Mutating a nanobody against glutaredoxin

The starting design is a 123-residue nanobody whose binding loops lie across strands of a glutaredoxin from Gammaproteobacteria and reach the helices beside them.

Target: MIELKFFHRQGCHLCDEMWDELSTVDGLDKIVLLKVDIDRDSDLKAEYGLRIPCLEGPNGISLSEHYLDHSRLLSYLRDV

Starting design: QVQLVESGGGLVQAGGSLRLSCAASGSFSSYYERGWYRQAPGKERELVAAIFVTGNADYADSVKGRFTISRDNAKNTVYLQMNSLKPEDTAVYYCNFEPEYIYAGVPVKEEYWGKGTPVTVSS

Predicted starting complex, target first:
Amino acid sequence: MIELKFFHRQGCHLCDEMWDELSTVDGLDKIVLLKVDIDRDSDLKAEYGLRIPCLEGPNGISLSEHYLDHSRLLSYLRDV
Amino acid sequence: QVQLVESGGGLVQAGGSLRLSCAASGSFSSYYERGWYRQAPGKERELVAAIFVTGNADYADSVKGRFTISRDNAKNTVYLQMNSLKPEDTAVYYCNFEPEYIYAGVPVKEEYWGKGTPVTVSS
């Protein structure tokens, strides 16, 4: 099972929008999208504070920042 | 489908030390953020320590300098080293994590707790 990380912050409208879009993507039966609140850790705030919402693969590769990149995500899912 | 199993609790004299372990098993048993909580009789459960995905830790003020949280990712295990124990540390200690994720297109928010490991510190 493959885990992707979704970095977000409470009160972030773009984050809510990307999360809702991710809930509708077909073909994620082998994938877990883990929601990570960046405000729980100062290093996460420093790394992601200007990049949220951010979707990353298991090796830290960025799959989307600010807006969902559907083609990049689907290409990643095809190769896994 | 995560199971959390705490161990290492017991009876110890004030000033002593204990090391608690929380082993995680199941499909999500990678190095998620985990917390240690405790609940004394008649009190609300309180956070003791948390270890974040980065490895950084946060502690309750009452345990800073005495308790250390750590992890062994190869064993999916989180530890709580408790030194300079006081009678007010007497409680049942619980391991916790609360993943939020999407699986098979379904948003899921889950809350996992161990059964707890009792710690008694005698004066």

Numbering is sequential along each chain, with no antibody scheme. In the binder's CDR3, E100 and I102 form backbone hydrogen bonds with target strand residues K35 and L33, while Y101 and Y103 rest against target V32. CDR1 reaches target E3, V32, L34 and R40, and CDR2 gathers around the target loop containing D41. All structures and binding outcomes here are computational estimates, and none has been measured. Each mutant is built on the best design so far, the incumbent, and compared with it.

1. Q: What does E100M, in CDR3, do? A: It is predicted to weaken binding greatly. Glutamate lies against target K35 and forms a salt bridge with it. Methionine has similar reach but no charge, and the mutant cannot be placed reliably on the target. The lost charge pair is a plausible cause.

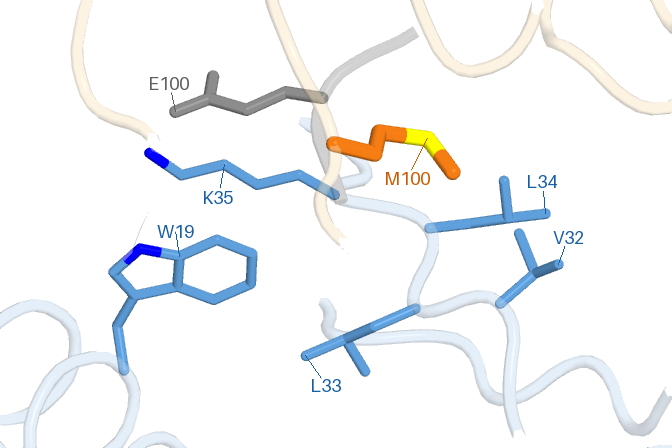
E100M with target W19, V32, L33, L34 and K35, showing the old side chain in gray, the new in orange and target residues in blue. Dashes in these pictures mark polar contacts in a single prediction; a bond that most other predictions lack is treated as absent in the text.

2. Q: What about E100D with Y103A, both in CDR3? A: Predicted binding weakens. Aspartate keeps the charge but may be too short for target K35, while alanine removes the ring that covered target M1 and V32. The modelled placement is uncertain, and the blame cannot be divided.

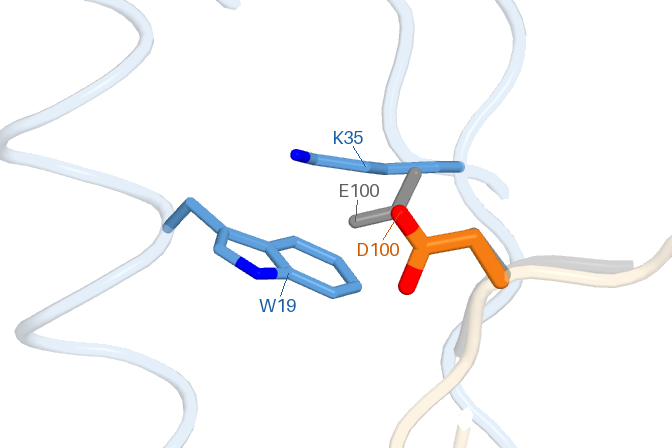
E100D beside target W19 and K35.

3. Q: How does E100L fare? A: It is predicted to weaken binding sharply. Branched, nonpolar leucine cannot form the salt bridge to target K35, and no dependable complex emerges. Together with methionine, it suggests that hydrophobic bulk cannot replace the acid here.

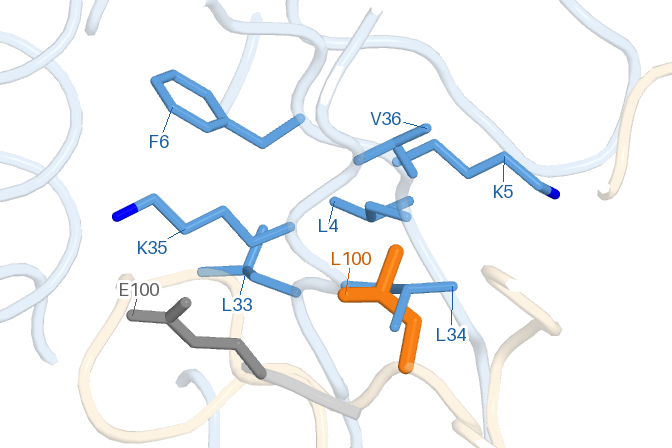
E100L overlaid on the incumbent's pose, near target K5, L33, L34 and K35.

4. Q: Suppose F28P in CDR1 comes with Y101D in CDR3? A: Much weaker binding is predicted. Binder F28 leaned on target V32, and Y101 on V32 and L34. Losing these rings and bringing an acid to a nonpolar patch could both be costly, but the mutant's position is unresolved and neither mutation is tested alone.

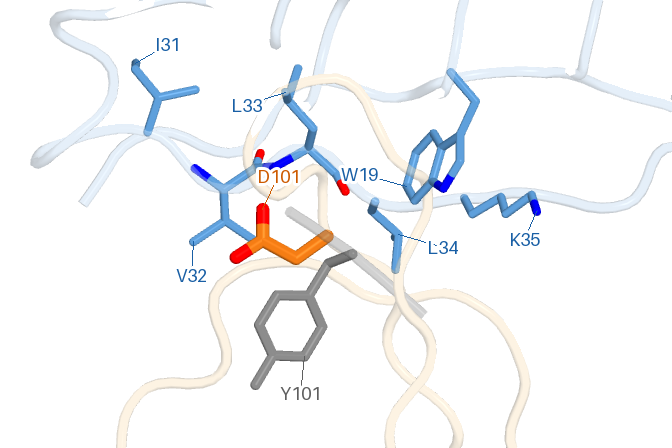
Y101D overlaid on the incumbent's pose, near target V32, L33 and L34.

5. Q: What follows from P107K, further along CDR3? A: It is predicted to strengthen binding greatly. Proline touched only S23 in a target helix. Lysine keeps that contact, lies against target W19 and forms a salt bridge with D20. Its length and positive tip probably explain the gain, which comes despite binder F52 leaving target D41. This mutant becomes the incumbent.

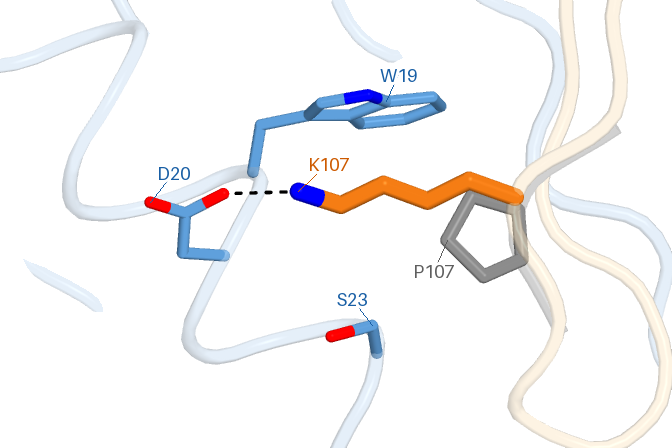
P107K beside target W19, D20 and S23.

6. Q: And S29L in CDR1 with Y101S in CDR3? A: The pair is predicted to weaken binding severely, leaving no trustworthy placement. Binder S29 hydrogen-bonded to target E3 through both backbone and side chain, and leucine lacks its hydroxyl. Serine at 101 offers little to cover target V32 and L34. Either loss could matter.

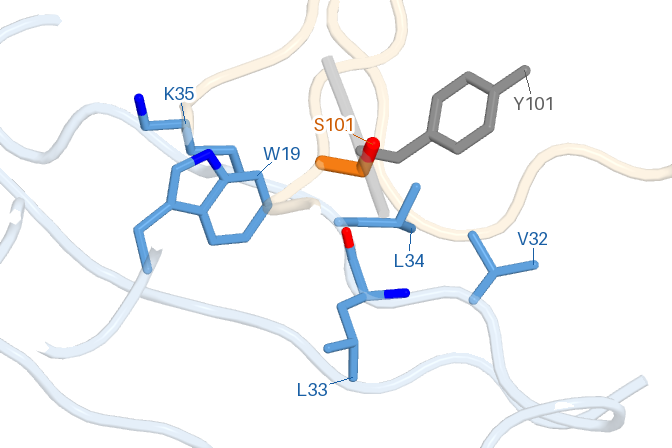
Y101S overlaid on the incumbent's pose, near target V32, L33 and L34.

7. Q: What if Y32A in CDR1 accompanies E100T in CDR3? A: Predicted binding is far weaker. Binder Y32 hydrogen-bonded to the backbone of target K35, whose charge paired with E100. Alanine has no hydroxyl and threonine no charge, so both interactions are presumably lost, though the modelled complex is too uncertain to show it.

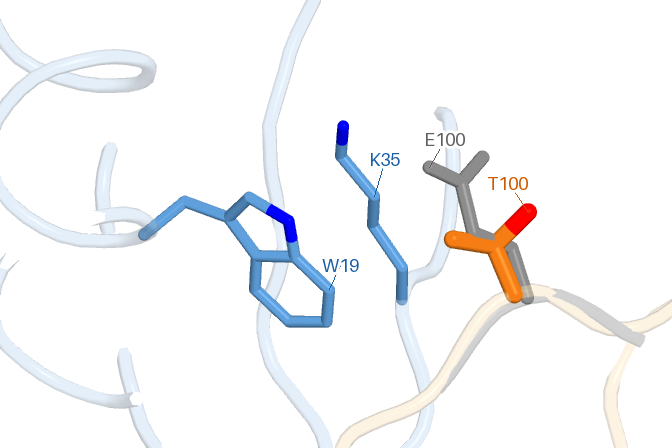
E100T beside target W19 and K35.

8. Q: How does CDR2 take V53P? A: The mutation is predicted to strengthen binding. Valine touched target V36, whereas proline has no consistent partner. Elsewhere, binder S29, Y31 and F52 gain contact with target L34, K5 and D41 respectively, while binder F28 leaves V32 and L34. Proline restricts the backbone and may help indirectly by adjusting how the loops sit. V53P joins P107K in the incumbent.

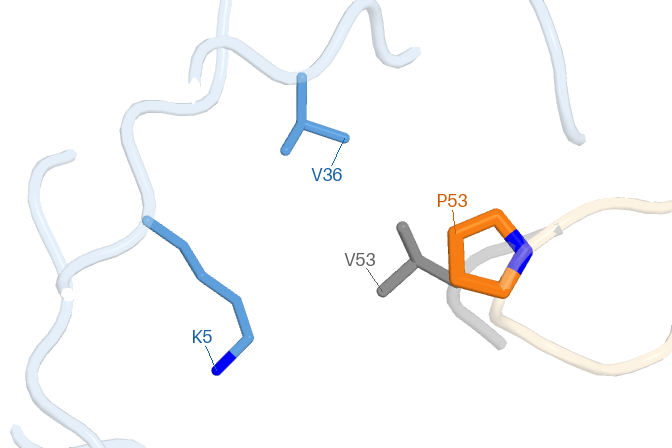
V53P beside target K5 and V36.

9. Q: What does Y32A do alone? A: It is predicted to weaken binding. In this incumbent the CDR1 tyrosine rests on target L34, which alanine only grazes. Binder S29 gains a backbone hydrogen bond to target E3, apparently too little to repay the lost nonpolar contact.

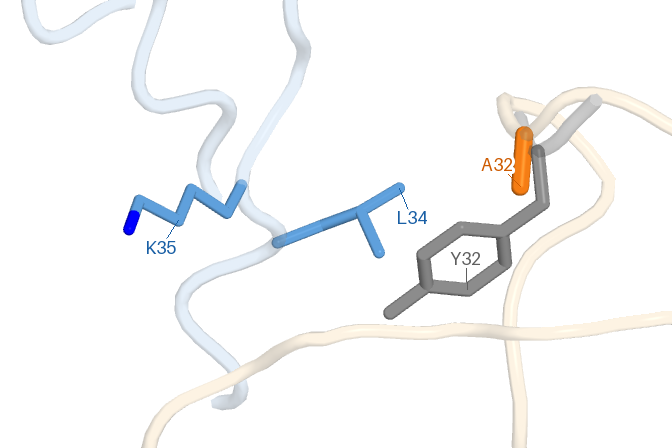
Y32A beside target L34 and K35.

10. Q: What comes of Y101W in CDR3? A: Predicted binding is essentially unchanged. Tryptophan covers target V32 and L34 as tyrosine did, suggesting that either aromatic ring serves and extra size adds little. The incumbent keeps Y101.

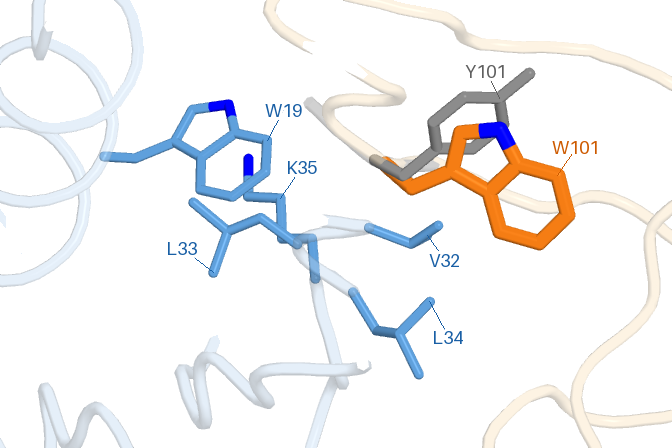
Y101W beside target W19, V32, L33, L34 and K35.

11. Q: And I102F, next door? A: A large weakening of binding is predicted. Isoleucine nestles among target W19, L22, S23 and L33, between helix and strand. Phenylalanine keeps the backbone bond to L33 but trades contact with L22 for L28. This ring may sit less snugly, although so modest a shift hardly explains the size of the loss.

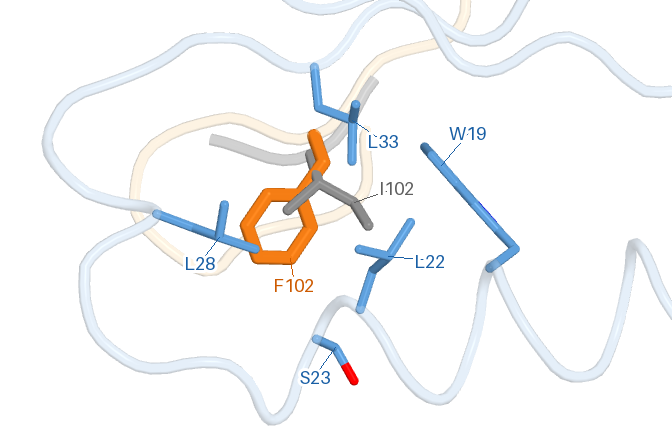
I102F among target W19, L22, S23, L28 and L33.

12. Q: What happens with S29R in CDR1 and N56R in CDR2? A: Together they are predicted to weaken binding greatly. Binder R29 reaches target M1 and stays against E3, but loses serine's contact with L34. Binder R56 exchanges asparagine's hydrogen bonds to target D41 and D43 for a salt bridge to D41 and a hydrogen bond to S42. Neighboring CDR1 contacts also rearrange, so the cause cannot be singled out.

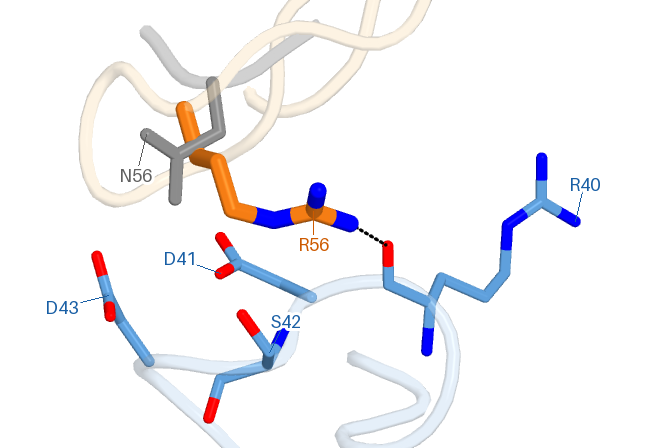
N56R beside target R40, D41, S42 and D43.

13. Q: How about N56K by itself? A: Binding is predicted to weaken sharply. Lysine forms a salt bridge with target D43 but gives up the hydrogen bonds to D41 and D43, and binder S29 slips off target L34. As with arginine, a compact amide seems to fit this acidic patch better than a long, positive chain.

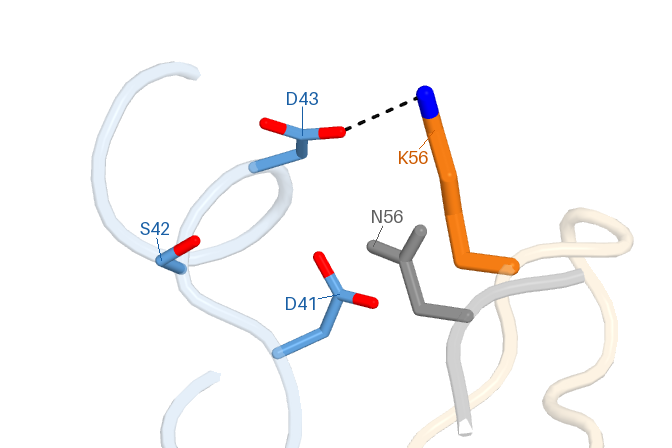
N56K beside target D41, S42 and D43.

14. Q: What results from Y31W in CDR1 with I102Y in CDR3? A: The pair is predicted to strengthen binding. Binder W31 keeps target K5 and V36 and spreads onto F7 and L34. Binder Y102 retains isoleucine's contacts, including L22, and adds hydrogen bonds to the backbone of target W19 and S23. Binder E100 and A104 also gain hydrogen bonds to target W19 and I31 respectively, while S29 loses its contacts and Y101 leaves target V32. Both mutations enter the incumbent, though this comparison cannot separate their effects.

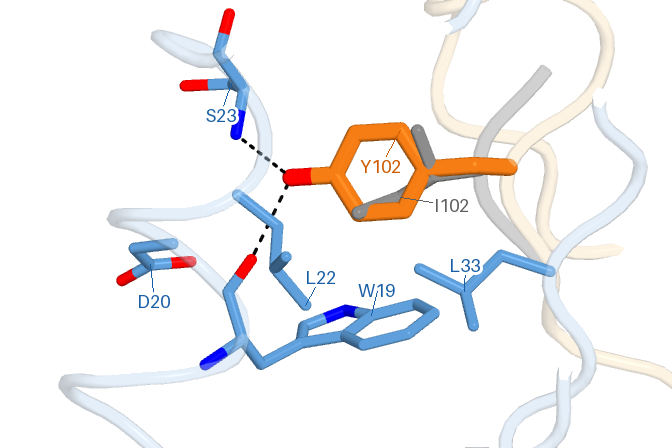
I102Y among target W19, D20, L22, S23 and L33.

15. Q: What if Y102I restores isoleucine while W31 stays? A: Predicted binding holds about level. The hydroxyl's bonds to the target helix disappear, but isoleucine fills the same site and keeps the backbone bond to L33. This points to Y31W as the main source of the preceding gain. The incumbent retains Y102.

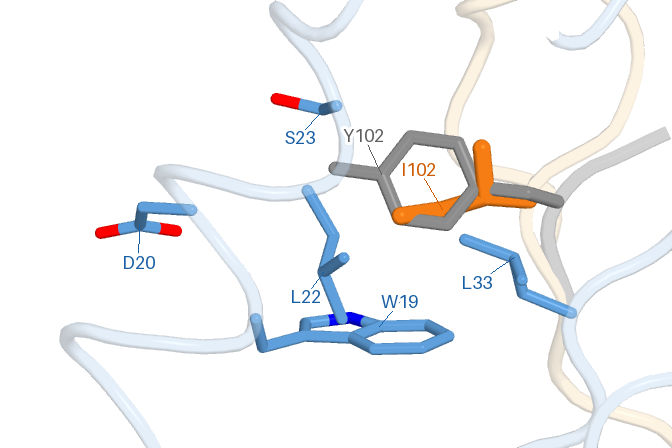
Y102I among target W19, D20, L22, S23 and L33.

16. Q: What do P99V and Y103R do in CDR3? A: They are predicted to weaken binding greatly. Proline had no lasting target contact, and valine merely brushes L34. Arginine keeps target M1 but loses V32. Despite some gains elsewhere, binder W31, Y32 and F52 lose target F7, L34 and R40 respectively. A looser loop, the missing ring or both may be responsible.

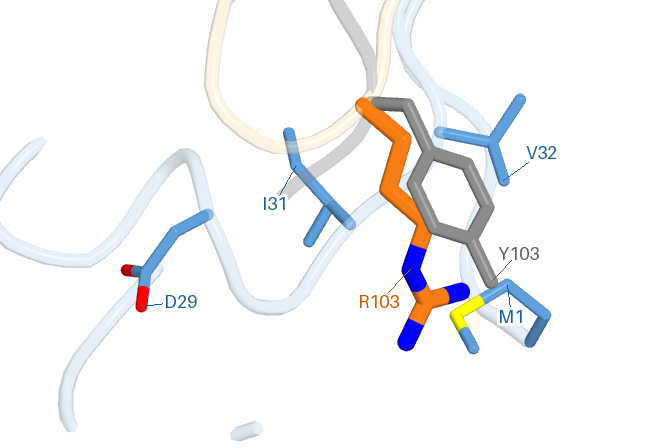
Y103R beside target M1, D29, I31 and V32.

The best design overall is mutant 14, which carries Y31W, V53P, I102Y and P107K and is predicted to bind far more strongly than the start.

Final design: QVQLVESGGGLVQAGGSLRLSCAASGSFSSWYERGWYRQAPGKERELVAAIFPTGNADYADSVKGRFTISRDNAKNTVYLQMNSLKPEDTAVYYCNFEPEYYYAGVKVKEEYWGKGTPVTVSS

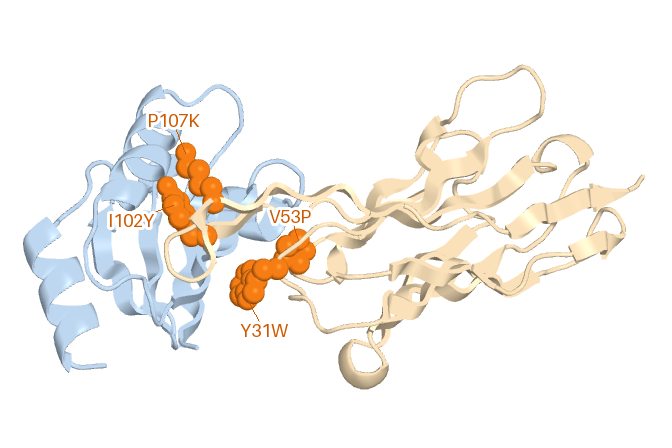
The whole final complex, with the target pale blue, the binder pale orange and side chains that differ from the start as orange spheres.

The predictions favor a binder whose CDR3 backbone pairs with the target strand from I31 to K35, with glutamate at 100 facing target K35 and lysine at 107 reaching target D20. They favor aromatic cover over the target's strands: tryptophan at binder position 31, tyrosine at 32, tyrosine or tryptophan at 101, and possibly tyrosine at 103, which is never changed alone. Position 102 accepts isoleucine or, at least alongside W31, tyrosine. In CDR2, they favor proline at 53 and asparagine at 56, the latter beside target D41 and D43.

The same predictions argue against uncharged replacements at binder position 100, phenylalanine at 102, small side chains in place of the rings over target V32 and L34, and long basic residues at 56, even when these form a salt bridge.